# Shaping a minibinder to the loops of a pyrophosphokinase

The target was 2-amino-4-hydroxy-6-hydroxymethyldihydropteridine pyrophosphokinase from Anaeromyxobacter: MRAYVGVGSNLGDRWANLALAARVLRASPRLAVLRASHVFDTPPMGPPQPRYLNAVLELEAGLTPEALHAVLASAERAAGRRRGLRWGPRTLDLDLLVQGDRVVRTPALTVPHPGIAARRFVLEPFAELAPDLVVPGLGRTVAALLARAPGAPLVVAGLYPL

The starting design was a 75-residue minibinder: SKEILEKKKELLKEMFDLFGMPSIDEAKDEDGNLLTLDDIIEFYEEYGEDIGKNLHNKEIGKKVKEIYKKLKALE

Folding the sequences together gives this model.
């Protein structure tokens, strides 16, 4: 089942954290990392803090959404993610965006990820991989959502360190 | 104490001024919820050193680290 994961980092060695994410995911049973978007340099939200690197990864996943979410949490911990404030900066942030046609609504997990609807730092890298994907529950393609997203095109920072 | 809190508030105003941000009373989280003064103090007490190290503008990064040290010294 095809899955898409949003990647973000604004603390520590941001490029190394992105590379670590790919390594942990590749090492996981029943996961394959197929492709990555470009990496973008994006402004943060919240109190003044360092800029983000953002990207999207395309996976082949033989896991439930809950099990995949647990693997993503493990990768975040491997990057040294500290217990922190709900809006604090992140060494690594991994968000399950879409997994096939699955719709999950639990306290611990929402799939498709709610940020897809309007966040350009999610949509622009996502559209590089799957522009024609219809997001379950939204009835629109990733490309159509991106066309409506506020803001200017993102600044490309480089290639994903796979 | 009230005096310590006011000193911390002044340091945070300096921090926001370095970034050209709106007033401290208008800061919001990623969900659009207003942050309290205590939230912002806790944020910089936890992350201020790393923020200073990771800023693109090195001159501003130095000033962030100076403000962070002053903030920590008030505890």
């Amino acid at each position: 089942m095809r899955a898409y994961v949003g990647v973000g980092s604004n603390l520590g060695d941001r490029w190394a954290n992105l590379a670590l994410a790919a390594r942990v995911l590749r090492a996981s049973p029943r996961l394959a990392v197929l492709r990555a978007s470009h990496v973008f340099d994006t402004p943060p939200m919240g109190p003044p803090q360092p800029r983000y690197l953002n990207a999207v990864l395309e996976l082949e996943a033989g896991l439930t959404p809950e099990a995949l979410h647990a693997v993503l949490a493990s990768a975040e911990r491997a990057a040294g993610r500290r217990r922190g404030l709900r809006w604090g900066p992140r060494t690594l942030d991994l968000d399950l965006l879409v997994q096939g046609d699955r719709v999950v609504r639990t306290p611990a997990l929402t799939v498709p990820h709610p940020g897809i609807a309007a966040r350009r730092f999610v949509l622009e890298p996502f559209a590089e991989l799957a522009p024609d994907l219809v997001v379950p529950g939204l009835g629109r393609t990733v490309a159509a959502l991106l066309a409506r997203a506020p803001g200017a095109p993102l600044v490309v920072a480089g290639l994903y360190p796979l | 104490s009230k005096e310590i809190l006011e000193k911390k508030k002044e340091l945070l105003k300096e921090m926001f001024d370095l970034f050209g941000m709106p007033s401290i009373d208008e800061a919001k989280d990623e969900d659009g919820n207003l942050l309290t003064l205590d939230d912002i103090i806790e944020f910089y007490e936890e992350y201020g050193e790393d923020i200073g190290k990771n800023l693109h503008n090195k001159e501003i990064g130095k000033k962030v680290k100076e403000i962070y040290k002053k903030l920590k010294a008030l505890e």

The site consisted of target loops. One ran from M45 to R51 and was rich in proline. Another, from R82 to P89, mixed arginines with the hydrophobic L85 and W87, while N10 to G12 lay to one side. The binder faced them with two helices and the loop connecting them.

All structures and binding outcomes here were predicted by a model, not measured. Each trial added mutations to the parent sequence, meaning the best design so far. Mutations always refer to the binder.

## The end of helix 2

Trial 1 made N57D in the loop after helix 2, where the asparagine had no stable contact with the target. Relative to the parent sequence, the variant was predicted to bind about the same, and it was not kept. The aspartate found no partner either.

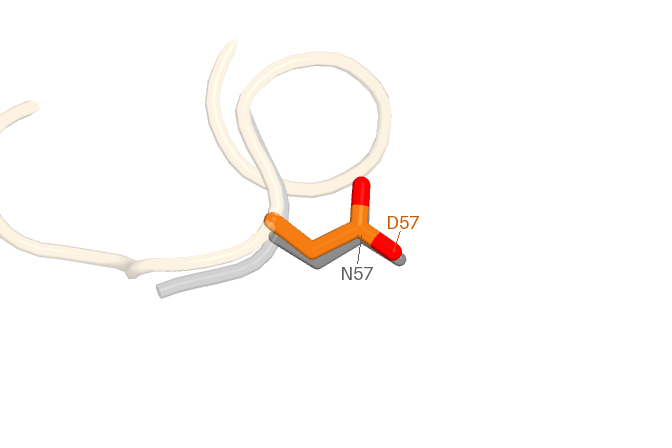
N57D, with the old binder laid onto the new pose, the old side chain gray and the new one orange, and no target residue (blue in other close-ups) near enough to draw. Only one of the repeated predictions is pictured each time, with dashes for its possible hydrogen bonds; only those that persist from model to model count as bonds in the text.

Trial 2 combined I51V and H56E. I51 had rested against target Q49 and P50, while H56 had no lasting contact. The variant showed better predicted binding and became the parent sequence. V51 kept the same partners and E56 formed a salt bridge with target R14, though binder D29 left target W87. The new charge pair may have helped, but this trial could not separate the two mutations.

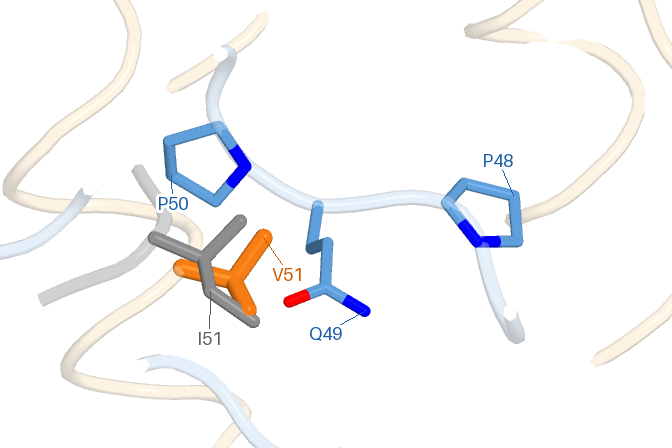
I51V beside target P48, Q49 and P50.

## The face against the proline-rich loop

Trial 3 paired L5N with F43Y. L5, in helix 1, made no steady target contact, whereas F43, in helix 2, lay against target P47, Q49, W87, G88 and P89. Binding-wise, the variant was predicted to be severely impaired, and it was dropped. The model could not place it reliably. The added hydroxyl may have fitted poorly between the target loops, or losing the leucine may have destabilized the binder's fold.

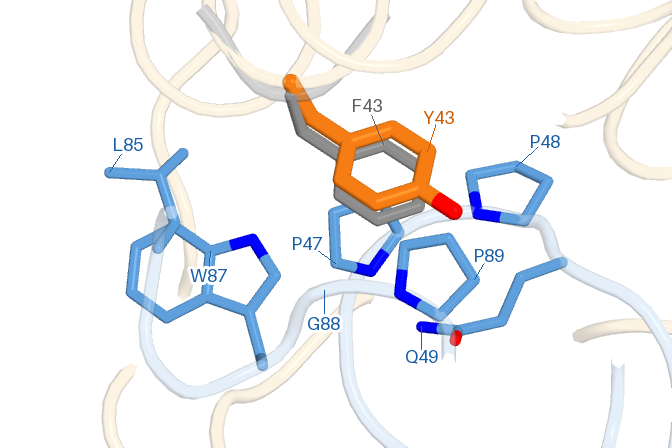
F43Y among target P47 to Q49, L85 and W87 to P89.

Trial 4 made F19D, replacing a helix 1 ring that lay on target P48. In silico, affinity declined relative to the parent sequence, which was retained. No dependable pose emerged. Aromatic rings pack well against proline, and a small, charged aspartate was probably a poor substitute.

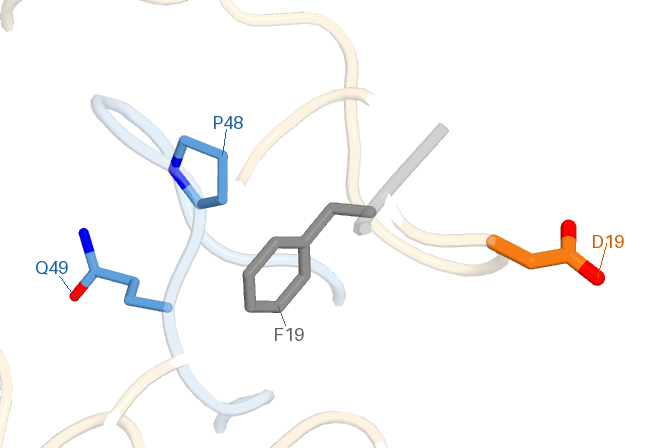
F19D laid onto the earlier design's pose, near target P48 and Q49.

Trial 5 made M21K in the binder's connecting loop, where the methionine also touched target P48. Per the model, the mutation probably boosted affinity, and it was carried forward. K21 had no steady partner, but binder D29 regained its contact with target W87. Any benefit may have been indirect, through the way the loop settled.

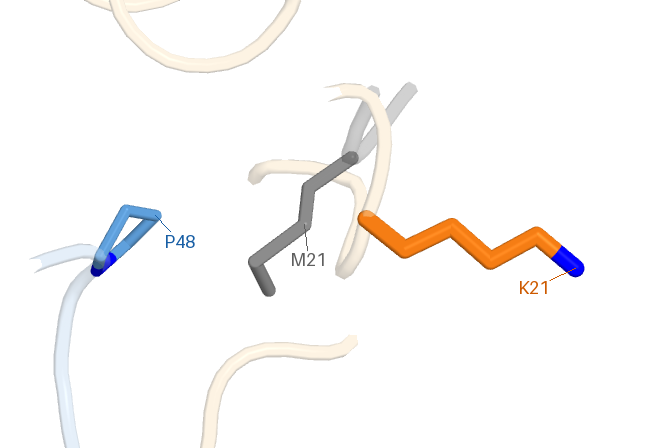
M21K near target P48.

## The binder's loops

Trial 6 combined F19I and L35Y. F19 had covered target P48, and L35, in the connecting loop, had sat against target G46, P47 and W87. Relative to the parent sequence, the pair was predicted to bind far worse and was discarded. The pose was too uncertain to read contacts from. Losing the ring at 19, crowding a larger one in at 35, or both could have been responsible.

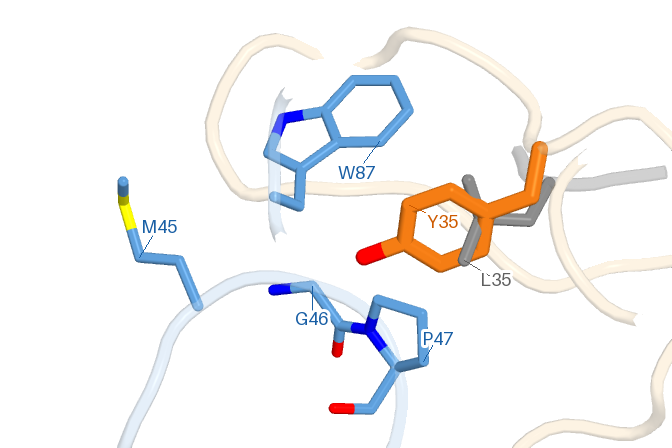
L35Y with target M45, G46, P47 and W87.

Trial 7 changed two loop neighbours with D29P and E30S. D29 had leaned on target W87, while E30 touched target M45 and formed a salt bridge with R86. The variant showed much poorer predicted binding and was set aside. P29 held no contact and S30 only grazed target M45 and R119, although binder Y44 gained packing against target P48. Plausible causes were the lost charge pair and proline's restriction of the backbone.

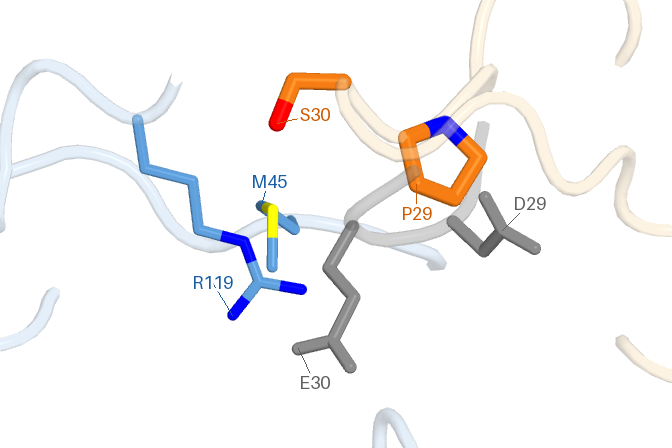
E30S and D29P, with the old binder laid onto the new pose, near target M45 and R119.

Trial 8 made P22D and E56R. P22 had brushed target P48, and E56 had paired with target R14 while lying close to the similarly charged target D41. Predicted binding was essentially unchanged, so the parent sequence stayed. D22 had no partner, and R56 put a positive charge near target R14. Binder F19 gained contact with target Q49, and binder L35 lost target G46. Tolerance of this charge reversal suggested that the salt bridge at 56 mattered little.

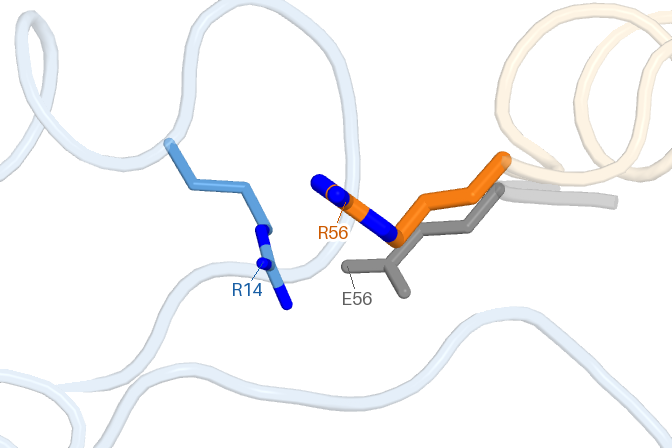
E56R beside target R14.

Trial 9 made D31E, lengthening a loop side chain that formed a salt bridge with target R86. In silico, affinity was on par with the parent sequence, and D31 stayed. Glutamate made the same bridge, so either length of acid apparently reached the flexible arginine.

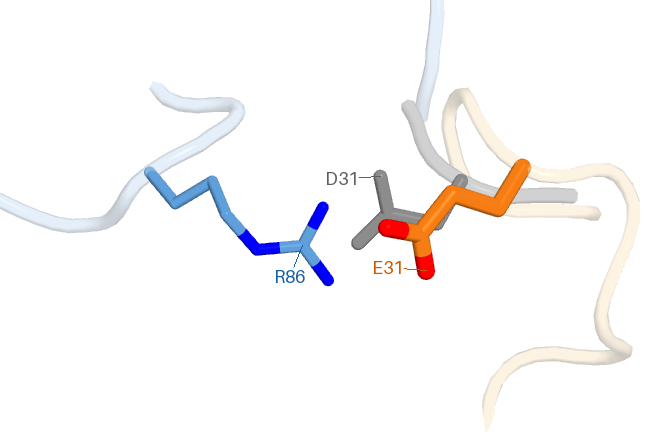
D31E beside target R86.

## Helix 2 beside target P50

Trial 10 made V51S, where the valine had packed against target Q49 and P50. Per the model, this probably lowered affinity sharply, and it was rejected. The binder could no longer be positioned with confidence. Serine is small, polar and not a strong helix former, so it likely failed to replace the valine's hydrophobic packing.

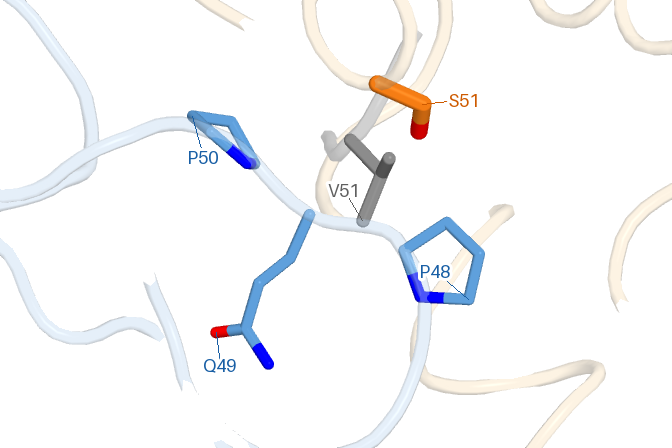
V51S with target P48, Q49 and P50.

Trial 11 made V51I, returning the original residue to that same contact with target Q49 and P50. Relative to the parent sequence, it was expected to bind about equally, and valine stayed. Isoleucine kept both partners, while binder L35 lost target G46. Either branched hydrophobic residue seemed to serve, which made I51V alone a doubtful explanation for trial 2.

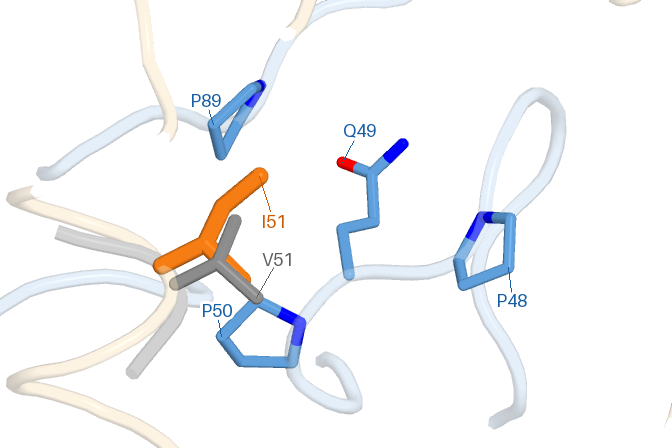
V51I with target P48, Q49, P50 and P89.

Trial 12 made N54D. The asparagine had touched target L11 and P50 and hydrogen-bonded to the backbone of target G12. The variant showed poorer predicted binding and was not kept. D54 preserved the L11 contact and a hydrogen bond to G12 but lost P50. A neutral amide probably suited these nonpolar neighbours better than a charge did.

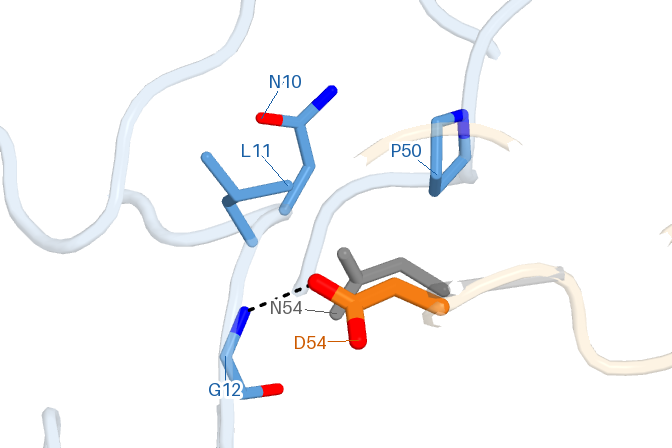
N54D with target N10, L11, G12 and P50.

## Around target P47 and W87

Trial 13 made A27V at a connecting-loop position with no stable target contact. Binding-wise, the variant was predicted to be improved, and it became the parent sequence. V27 reached target G46 and P47, while binder L35 gave up G46. The larger side chain probably covered surface that alanine could not reach.

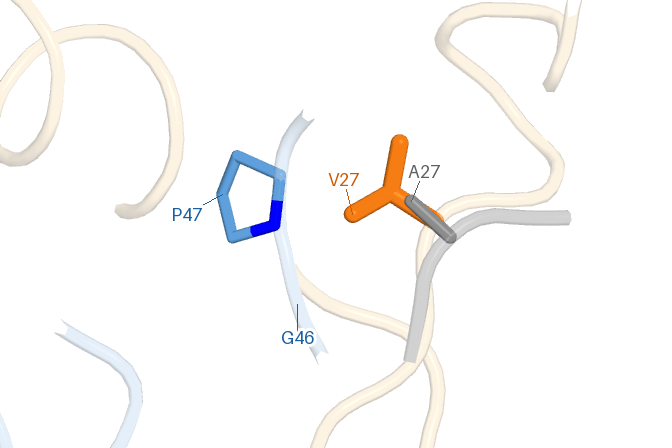
A27V beside target G46 and P47.

Trial 14 combined D39F, I40L and E56D. In helix 2, D39 had touched target W87 and I40 had no steady partner, while E56 lay near the like charge of target D41. In silico, affinity improved over the parent sequence, and all three mutations were kept. F39 lay against target W87, L40 reached target P47, and D56 just brushed target R51. Meanwhile, binder V27 lost target G46 and P47, and binder K28 lost a backbone hydrogen bond to G46. Better hydrophobic packing or less charge repulsion may have outweighed those losses, but no mutation was tested alone.

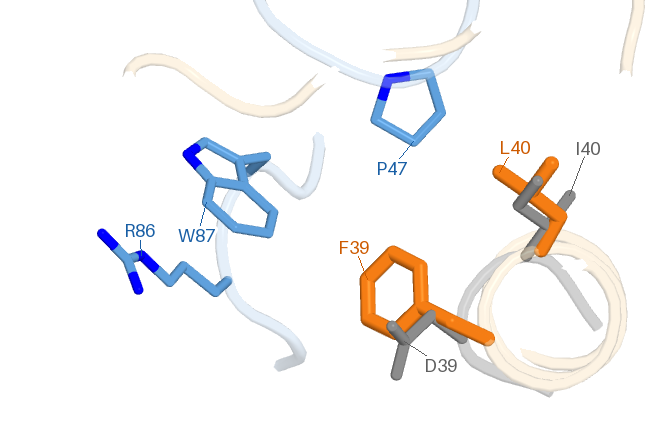
D39F and I40L with target P47, R86 and W87.

## Helix 2 between the target loops

Trial 15 paired F39D with F43Y. F39 had rested on target W87, and F43 on target P47, L85, W87, G88 and P89. Per the model, the pair probably lowered affinity, and the parent sequence stood. D39 made no steady contact. Y43 kept the phenylalanine's partners and added a hydrogen bond to target Q49, and binder V27 regained target P47. These gains apparently did not cover the cost, whether it came from lost packing at 39 or from accommodating the hydroxyl.

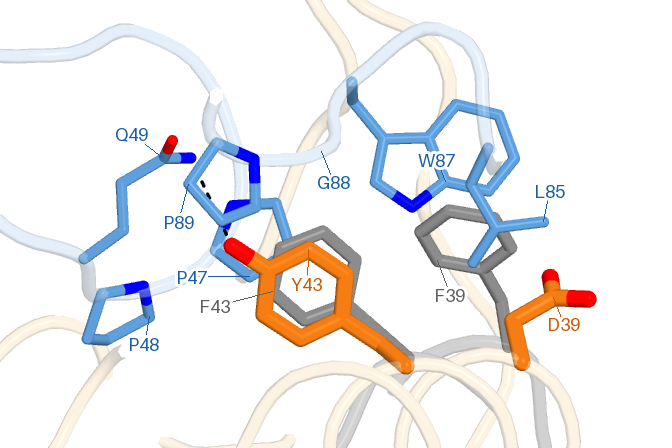
F43Y and F39D with target P47 to Q49, L85 and W87 to P89.

Trial 16 made D29W, F43I and Y47L. D29 had touched target W87, and F43 had spanned the two main target loops. Y47 had lain along target G84, L85, G88 and P89, hydrogen-bonding to the L85 backbone. Relative to the parent sequence, the variant was predicted to bind far worse and was dropped. It had no trustworthy pose. Removing two aromatic rings from helix 2 was a likely cause, though the bulky tryptophan could have contributed.

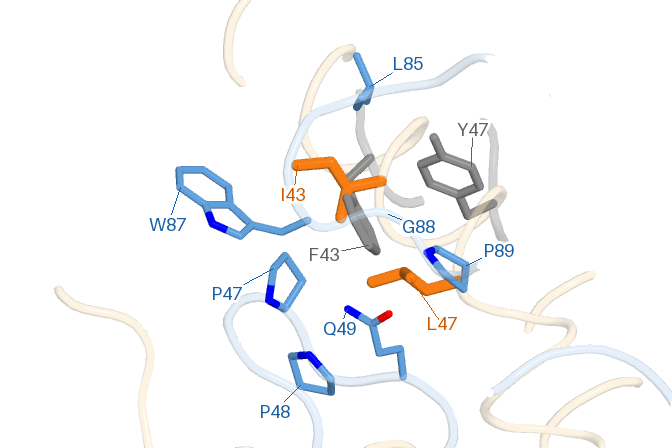
F43I and Y47L laid onto the earlier design's pose, with target P47 to Q49, L85 and W87 to P89.

Trial 17 made F43M alone, putting a flexible chain in place of the ring between target P47 and the W87 loop. The variant showed much poorer predicted binding and was rejected. M43 touched target P47, Q49, L85 and G88, but not W87 or P89. Binder F39 also lost W87, and binder Y47 lost G88 and its hydrogen bond. New contacts from binder V27, E30 and D31 did not compensate. The ring probably helped seat the target loop against neighbouring binder residues too.

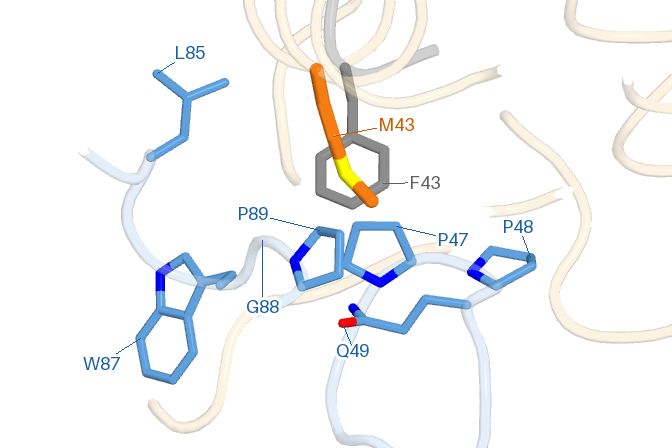
F43M among target P47 to Q49, L85 and W87 to P89.

Trial 18 made F43L, exchanging the same loop-spanning ring for a branched side chain. Predicted binding was heavily impaired, and phenylalanine stayed. L43 reached only target P47 and L85, and binder Y47 lost its packing on L85, although binder V27 and E30 picked up target P47 and W87, respectively. As with methionine, hydrophobicity seemed insufficient without a broad, flat ring.

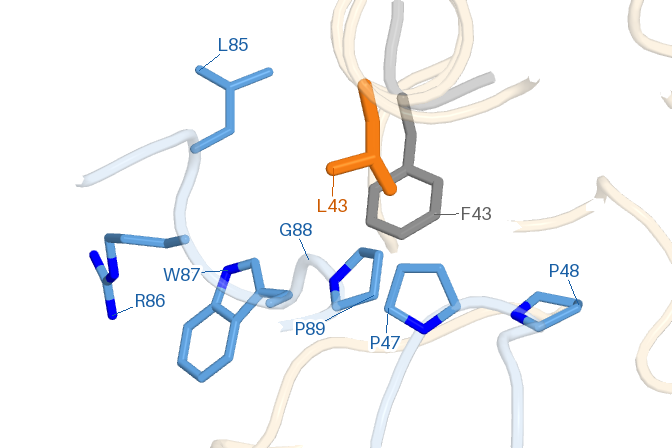
F43L among target P47, P48 and L85 to P89.

## The whole interface

The best design overall came from trial 14: SKEILEKKKELLKEMFDLFGKPSIDEVKDEDGNLLTLDFLIEFYEEYGEDVGKNLDNKEIGKKVKEIYKKLKALE

It differed from the start by M21K, A27V, D39F, I40L, I51V and H56D. It was predicted to bind far better than the starting design, with a confidently modelled interface.

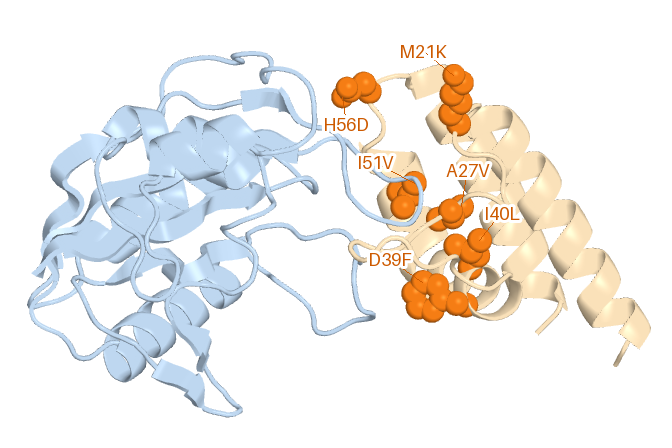
The final complex, with the target pale blue, the binder pale orange and side chains that differ from the start as orange spheres.

The predictions favored a hydrophobic, aromatic face on helix 2 that spanned the target's two main loops. The clearest preference was phenylalanine at binder position 43, where methionine and leucine each cost a great deal. Tyrosine appeared only in poorer variants, though always with another mutation. Around that ring, binder L35, F39, L40, Y44 and Y47 covered target P47 and the W87 loop, with both tyrosines hydrogen-bonding to target backbone. Their individual contributions were not isolated.

Near target P48 and P50, the model preferred phenylalanine to aspartate at binder position 19, valine or isoleucine to serine at 51, and neutral asparagine to aspartate at 54. In the connecting loop it favored lysine at 21, valine at 27 and keeping the D29 and E30 pair. Positions 31, 56 and 57 tolerated the changes tried.

Above all, the predictions argued against removing the ring at 43 or putting small polar or acidic side chains where the binder packed against the target's prolines.